# Nanobody side-chain swaps against a SpoIIAA-like protein

The starting design was a 112-residue nanobody (VHH), modelled against the C-terminal end of a SpoIIAA-like protein from Bacteroidota. The target sequence may be one domain of that protein.

Target: MKRCDFIECKGVRIFYIDFSNLKNIEEIKAVINESKNFIRSQPPKSMINLANIEGMHFNGEIKELFVEYVKGNANHVFQSAIIGVDGLRRIVFNGVLKMTGRDVRCLESKQAAMDWLAERKLASLPLA

Starting design: EVQLVESGGGLVQAGGSLRLSCVASGITLRGRPIAWYRQPPGNERDWVATIYRDRTFYADSVKGRFTVSRDNAKNTLYLQMNSLEPEDTATYYCWDYRNKIWGQGTLVTVSS

Predicted complex (target, then binder):
């Protein structure tokens, strides 16, 4: 299956970015590059993203890649969520969020994240 | 005070039709993102349909059978339900995404 694709929840399109179980840094970079090229081509504050990092390899080099990735996407993103953040990864990922100043929510499951993102978008829509 | 009040539920035979109403007070429905949800007996609430401005979105299980609409003059949301099946039996609710408010619900029972 493609690792970057749209999914729909409650009429809201969510860009799903699947890093799950990637152990090879070159594969991780490939997903970063594909997804950022798409995200950064979109209108300001238009993207609703869900990233899955369950089982993904994580080290200092990958942390730095994600800092730049999250920072560079910021102007194009309305809201992001992430799933697959466990134990020690949660501490490291929270550090990435602090360094970037980004509001990215960690959720417990794909369905919980999809619901939260959709509800957040729908609640934000302008009236008339 | 914001209120959503559903009505129009009842007993209907399979294959039949029913129209539900949701009257809003304390808010204006025009252009507003608002939804129908349903809760089958003993289950969680499931999304049915959303309307936002002139766009409508439907759960796969109701596409082609259900139509959501709104009458801005009456500040009322409608759900037209056609070709009803026993699996459509549920309490139906309005949901206002912005204020996070439910209505009280209206029960629809579809018999064989």
């Amino acid at each position: 299956m493609k690792r970057c694709d749209f999914i729909e929840c409650k009429g809201v399109r969510i860009f799903y970015i699947d890093f799950s179980n990637l152990k090879n840094i070159e594969e991780i970079k490939a997903v970063i590059n594909e997804s950022k090229n798409f995200i950064r081509s979109q209108p300001p504050k238009s993207m609703i993203n869900l990233a899955n990092i369950e089982g993904m390899h994580f080290n200092g080099e990958i942390k730095e890649l994600f800092v730049e990735y999250v920072k560079g996407n910021a102007n194009h993103v309305f809201q992001s969520a992430i799933i697959g953040v466990d134990g020690l990864r949660r501490i490291v990922f929270n550090g990435v969020l602090k360094m970037t100043g980004r509001d990215v929510r960690c959720l417990e499951s794909k369905q919980a994240a999809m619901d939260w993102l959709a509800e957040r978008k729908l609640a934000s829509l302008p009236l008339a | 005070e914001v209120q959503l009040v559903e009505s129009g539920g009842g007993l209907v035979q399979a294959g039949g039709s029913l129209r539900l109403s949701c009257v809003a007070s304390g808010i204006t429905l025009r252009g507003r993102p608002i939804a129908w949800y349903r809760q089958p007996p003993g289950n969680e609430r499931d999304w049915v349909a959303t309307i936002y401005r002139d766009r409508t979105f439907y759960a796969d299980s109701v596409k082609g059978r259900f139509t959501v609409s709104r009458d801005n003059a009456k500040n009322t949301l409608y759900l037209q339900m056609n070709s009803l099946e026993p699996e459509d039996t549920a309490t139906y609710y309005c949901w206002d995404y912005r204020n996070k408010i439910w209505g009280q619900g209206t029960l629809v029972t579809v018999s064989s």

Residues are numbered sequentially along each chain, without an antibody numbering scheme. All structures and binding changes here were computed, and none was checked by measurement.

The nanobody's CDR loops gathered around the target's tail. R32 lay against target L127, while P33 and Y52 rested on L125. Y52 also hydrogen-bonded to the backbone of P126, and R98 to that of A123 and L125. On the target helix just before the tail, Y97 covered E119 and L122, and Y37 and W95 hydrogen-bonded to E119. Y37, W47 and F57 met a target loop at K10 and G11.

Each trial was compared with the parent, the best design up to that point.

## Trial 1: R53K and R98G

Binder R53, in CDR2, only grazed target P126, L127 and A128. R98, in CDR3, lay against A123 and L127 and hydrogen-bonded to the tail's backbone. The pair of swaps was predicted to be very harmful and was dropped. No reliable pose emerged. Glycine has no side chain to stand in for R98, a plausible cause, though R53K was not tested separately.

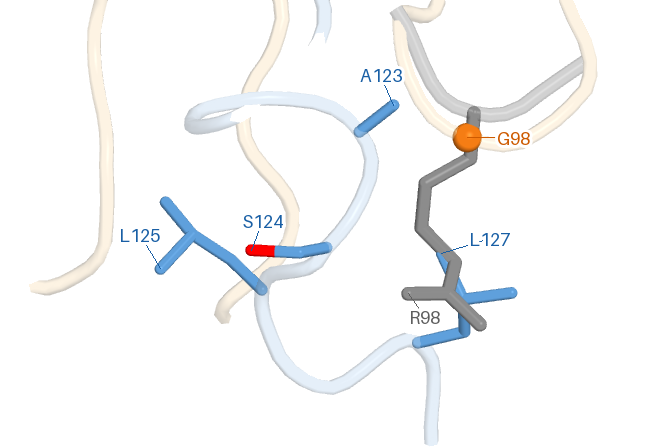
R98G near target A123, S124, L125 and L127, with the old side chain gray, the new one orange and target residues blue. Throughout, dashed lines are the polar contacts of just the one model drawn; some don't hold up in repeat predictions, and the text doesn't count them.

## Trial 2: Y97W

Binder Y97, in CDR3, rested on E119 and L122 of the target helix. Tryptophan was expected to hurt, and the parent stayed. The variant could not be placed with confidence. Its larger ring system may fit poorly where tyrosine lay.

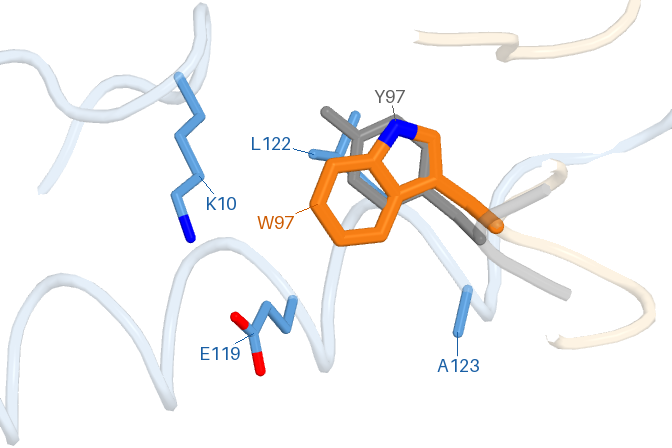
Y97W beside target K10, E119, L122 and A123.

## Trial 3: P33L, Y52S and R53N

Binder P33, in CDR1, and Y52, in CDR2, both pressed on target L125. Y52 also bonded to the P126 backbone, and R53 brushed the tail. By the model, this variant was far less likely to bind, so it was set aside. It had no dependable pose. Replacing both rings around L125 probably disrupted that leucine's seat, but the three swaps cannot be judged individually here.

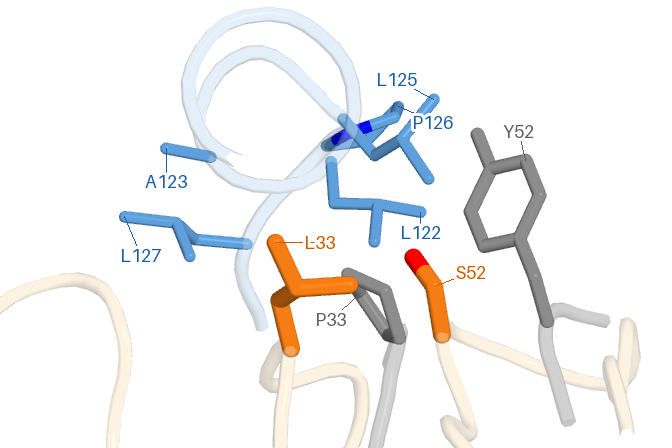
P33L and Y52S with target L122, A123, L125, P126 and L127.

## Trial 4: G31A and Y52F

Binder G31, in CDR1, had marginal contact with target P126, while Y52 met both L125 and the P126 backbone. Together the swaps were predicted to impair binding severely, and neither was kept. The pose became uncertain. Either the added methyl at 31 or the missing hydroxyl at 52 could have been responsible.

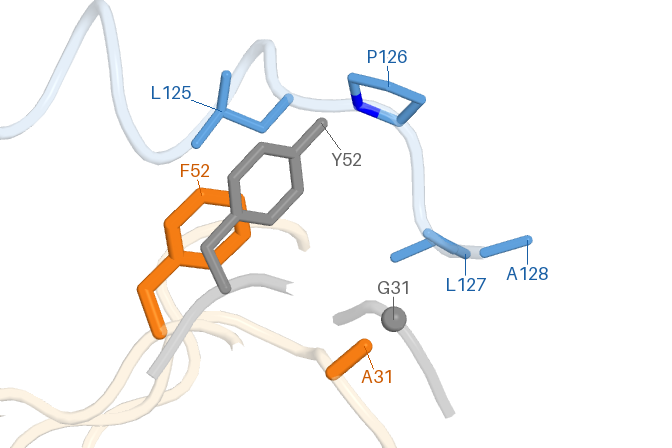
Y52F and G31A along target L125, P126, L127 and A128.

## Trial 5: Y52F

This swap removed only the hydroxyl from binder Y52, which touched target L125 and hydrogen-bonded to P126. It was predicted to be very harmful, and tyrosine remained. Again there was no trustworthy pose. Phenylalanine can still cover a leucine, so the hydroxyl's bond to the target backbone was probably the important loss. This swap alone could account for trial 4.

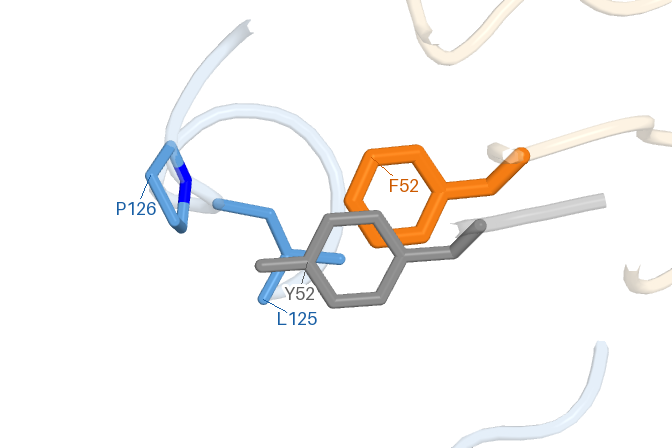
Y52F next to target L125 and P126.

## Trial 6: T50I and R98K

Binder T50, in CDR2, hardly reached target K10 and L122. R98 held the tail through A123, L125 and L127. These swaps were predicted to improve binding, and the variant became the parent.

I50 now nestled against L122. K98 preserved arginine's packing and its hydrogen bonds to the A123 and L125 backbone, although the bond from binder W95 to target E119 disappeared. Lysine is also a long, positive hydrogen-bond donor, which should suit the exposed carbonyls at a helix end. The gain could have come from either swap.

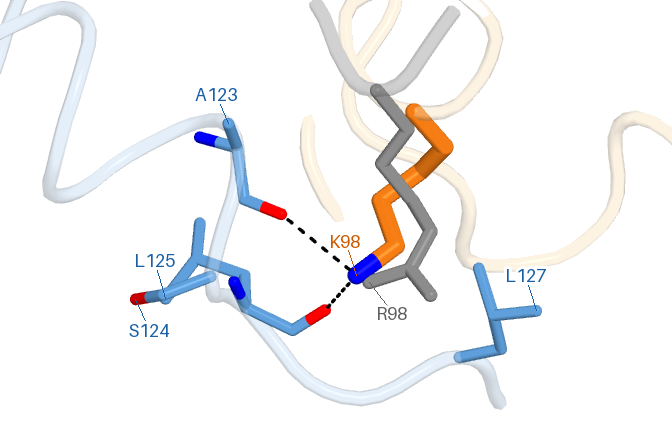
R98K among target A123, S124, L125 and L127.

## Trial 7: R30Y and K100M

Binder R30, in CDR1, skimmed target A128, and K100, in CDR3, skimmed A123. Replacing both was expected to hurt badly, so the parent was retained. No convincing pose was found, which such faint contacts do not explain. The loss of two positive charges near the target's C-terminus may have contributed.

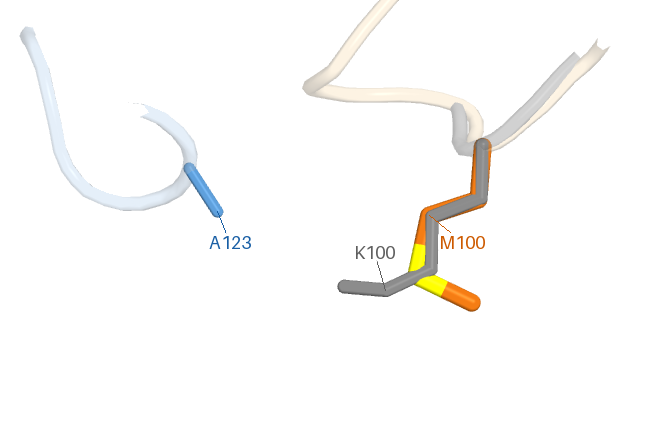
K100M near target A123, with the variant laid onto the parent's pose.

## Trial 8: I50R and Y52F

In the parent, I50 touched target L122, and Y52 held L125 and the P126 backbone. The model made this variant much less likely to bind, and it was discarded. Its placement was unreliable. Arginine would put a charge near a leucine and target K10, but Y52F had been damaging by itself, so little can be inferred about I50R.

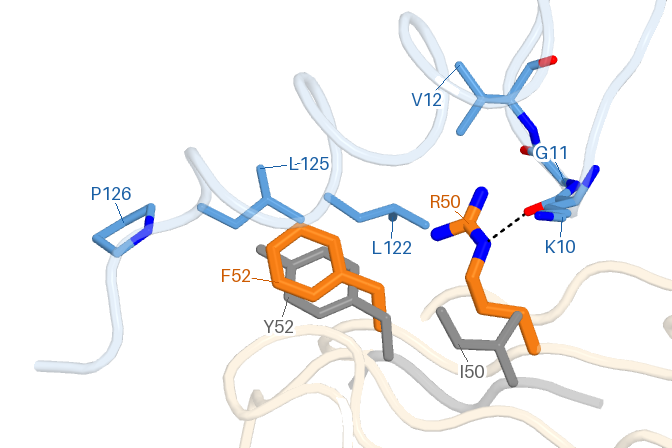
I50R and Y52F with target K10, G11, V12, L122, L125 and P126.

## Trial 9: R30S, G31I and F57H

Binder R30 lightly touched target A128, and G31 grazed P126 and A128. F57, in CDR2, lay over G11. The combination was predicted to be harmless but no real help, and the parent stood.

S30 made no lasting contact. I31 leaned on L127 and A128 and formed a backbone-to-backbone hydrogen bond with A128, while H57 still covered G11. The added contacts may have been worth little, or another swap may have offset them.

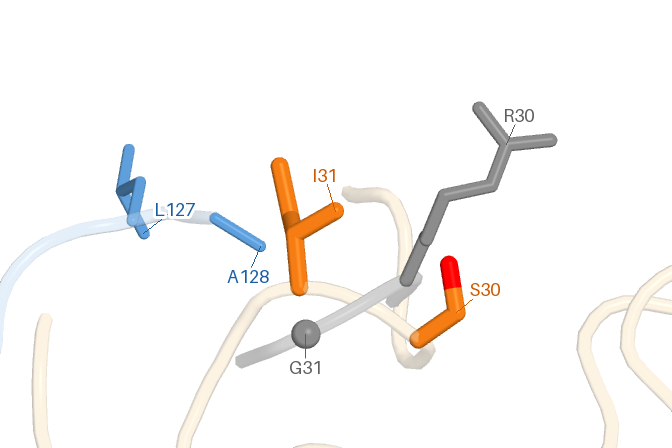
G31I and R30S beside target L127 and A128.

## Trial 10: G31R and P33A

Binder G31 sat at the fringe of target P126 and A128, and P33 supported L125. This pair was predicted to impair binding greatly and was not carried forward. The complex had no well-defined pose. Alanine lacks proline's ring and its restraint on the loop, which may have loosened the hold on L125. Arginine at 31 could also have interfered.

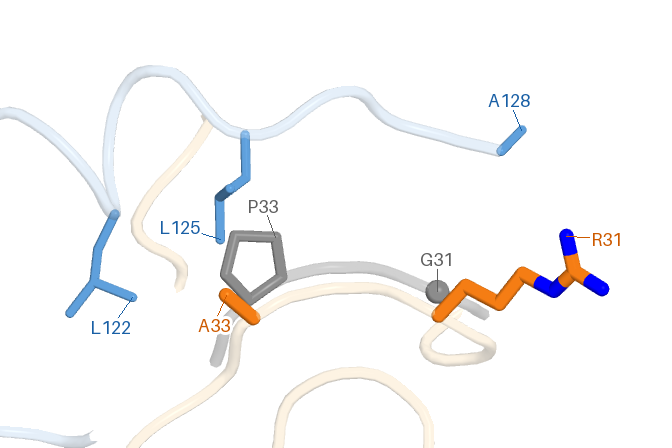
P33A and G31R near target L122, L125 and A128.

## Trial 11: F57M, Y97V and K100N

Binder F57 covered target G11, Y97 spanned E119 and L122, and K100 just reached A123. The three swaps were expected to hurt considerably, leaving the parent in place. No credible pose resulted. Valine is probably too short to replace tyrosine across the helix, though the other swaps may share the blame.

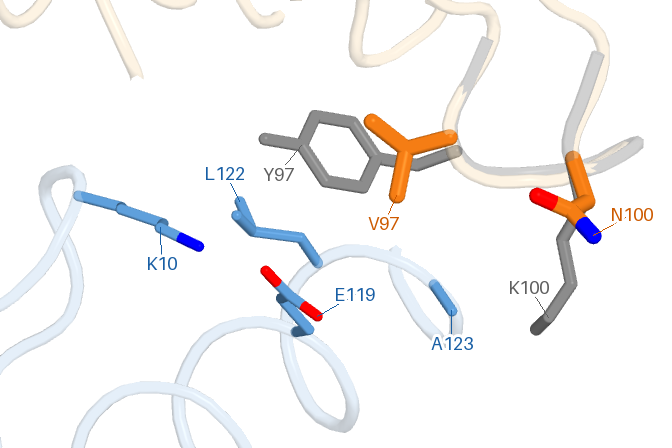
Y97V and K100N with target K10, E119, L122 and A123, the variant laid onto the parent's pose.

## Trial 12: G31I, I50G and F57H

Binder G31 was in slight contact with target P126 and A128, I50 sat against L122, and F57 against G11. By the model, the variant was more likely to bind, and it took over as the parent.

I31 rested on L127 and A128, and G50 had no stable contact. H57 stayed on G11 and gained a hydrogen bond to target E8. Trial 9 had shared two of these swaps without showing that bond. Removing the side chain at 50 may have let histidine settle toward E8, though keeping R30 was another difference. Packing from position 50 onto L122 was apparently dispensable.

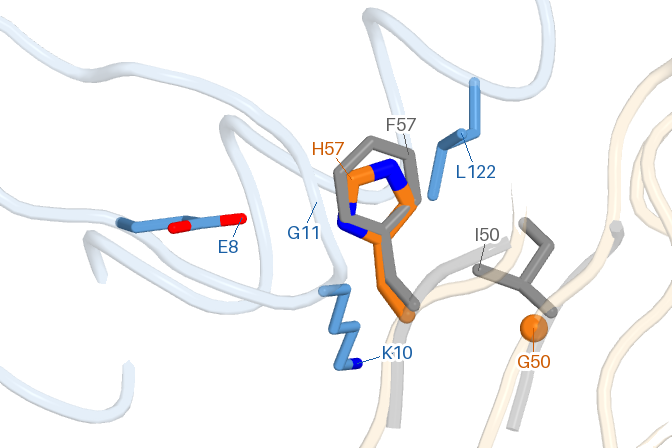
F57H and I50G near target E8, K10, G11 and L122.

## Trial 13: P33L

Binder P33, which lay against target L125, was now changed on its own. Leucine was predicted to be very harmful and was rejected. The model could not settle on a pose. Since leucine is also nonpolar, proline's compact shape or its hold on the CDR1 backbone probably mattered, which would also fit the alanine variant in trial 10.

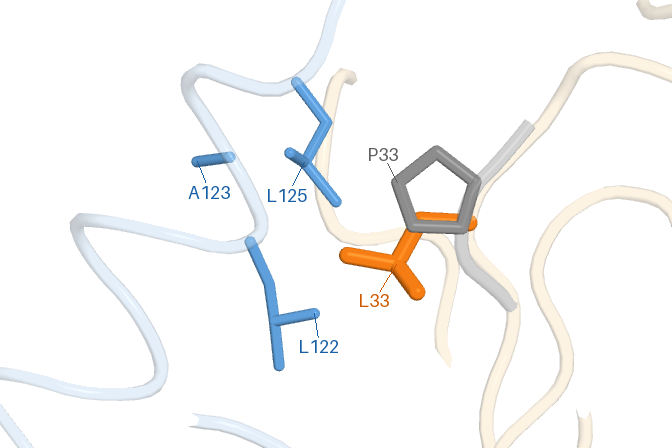
P33L by target L122, A123 and L125, with the variant laid onto the parent's pose.

## Trial 14: R32F and Y97D

Binder R32, in CDR1, ran alongside target L127, and Y97 lay on E119 and L122. A large impairment of binding was predicted, so the parent was unchanged. The variant lacked a reliable pose. Aspartate would remove the ring and bring a negative charge close to E119, a likely penalty. The effect of R32F remained unresolved.

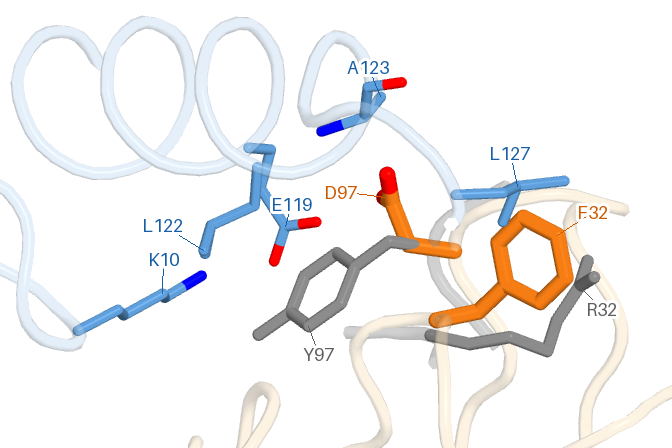
Y97D and R32F with target K10, E119, L122, A123 and L127, the variant laid onto the parent's pose.

## Trial 15: Y52L and Y97F

Both binder tyrosines were replaced: Y52 at target L125 and P126, and Y97 at E119 and L122. The variant was far less likely to bind, by the model, and went no further. Its pose was doubtful. Leucine, like phenylalanine, cannot supply the side-chain hydrogen bond at 52. That loss could suffice, leaving open whether Y97 needed its own hydroxyl.

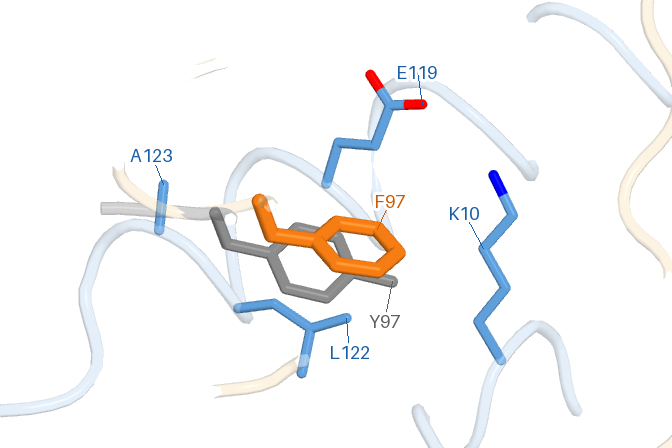
Y97F beside target K10, E119, L122 and A123.

## Trial 16: H57F

Binder H57 touched target G11 and hydrogen-bonded to E8. Restoring the original phenylalanine was expected to hurt a great deal, and histidine was kept. F57 still lay on G11, but the bond to E8 was gone. Either ring can cover a glycine, whereas only histidine can donate a hydrogen bond to glutamate. That polarity was probably valuable in this parent.

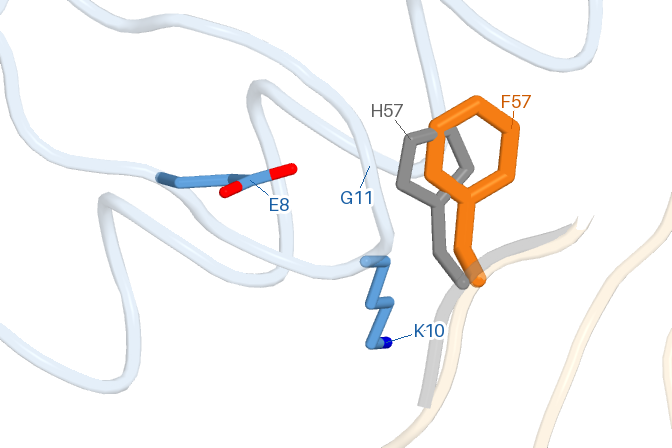
H57F facing target E8, K10 and G11.

## Trial 17: I34M

Binder I34, in CDR1, had no persistent contact with the target. Methionine was predicted to be helpful, and this variant became the parent. M34 made no steady contact either, so the contacts do not explain the gain. This position usually points into the nanobody's core, where it might adjust the loop carrying P33.

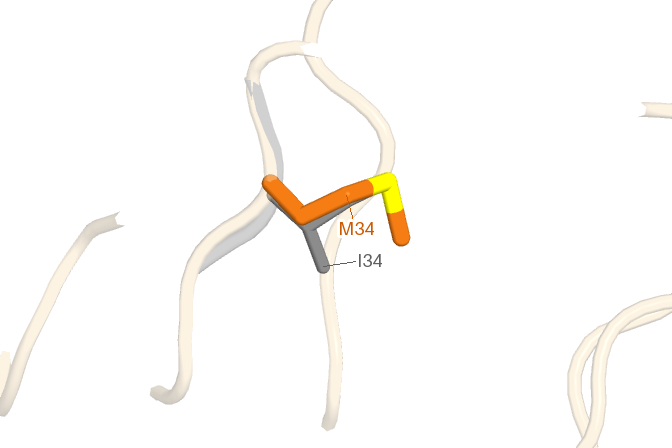
I34M, with no target residue close enough to be drawn.

## Trial 18: Y97A

Binder Y97, still lying across target E119 and L122, was cut back to alanine. The swap was predicted to impair binding sharply and was not adopted. No firm pose remained. With trial 2, this suggested a close fit for tyrosine, since both a much smaller side chain and a larger one fared worse.

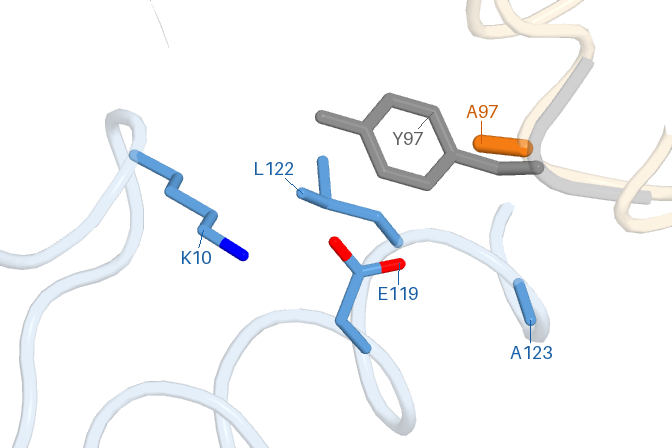
Y97A near target K10, E119, L122 and A123, with the variant laid onto the parent's pose.

## The resulting design

The best design came from trial 17 and carried G31I, I34M, T50G, F57H and R98K. It was predicted to bind far better than the start, with moderate confidence in the modelled interface.

Final design: EVQLVESGGGLVQAGGSLRLSCVASGITLRIRPMAWYRQPPGNERDWVAGIYRDRTHYADSVKGRFTVSRDNAKNTLYLQMNSLEPEDTATYYCWDYKNKIWGQGTLVTVSS

In its model, binder W95 again bonded to target E119, and R53 bonded to the A128 backbone. H57 covered G11, but its bond to E8 was not seen, so that explanation for histidine's advantage remained tentative.

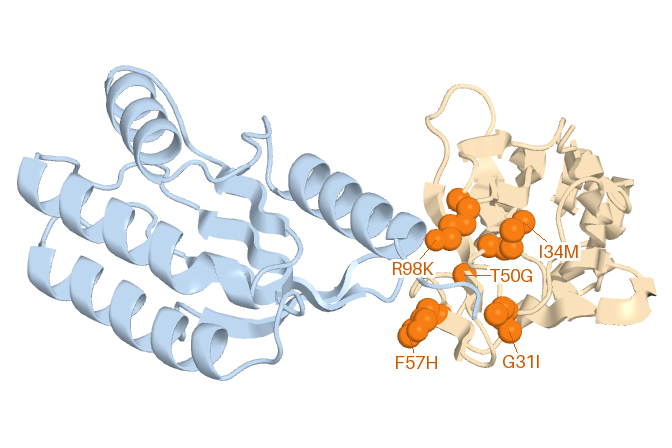
The whole final complex, with the target pale blue, the binder pale orange and side chains that differ from the start as orange spheres.

## What the target wants from a binder

The predictions favored a binder that cradled the tail's leucines and hydrogen-bonded to its exposed backbone. That meant proline at binder position 33 against target L125, and tyrosine at 52 with its hydroxyl available for P126. A long, positive donor at 98, lysine or arginine, suited the A123 and L125 backbone, while I31 and R32 flanked L127.

Toward the target's body, they favored tyrosine at 97 over E119 and L122, with Y37, W47 and W95 retained, untested, around K10 and E119. Histidine was preferred to phenylalanine at 57, near E8 and G11, in a design with glycine at 50. Methionine at 34 was favored without any steady target contact.

The clearest things to avoid, by the model, were removing the Y52 hydroxyl, putting leucine in place of P33, and shrinking or enlarging Y97. Glycine at 98 and the paired loss of R30 and K100 also looked risky, though those swaps were never isolated.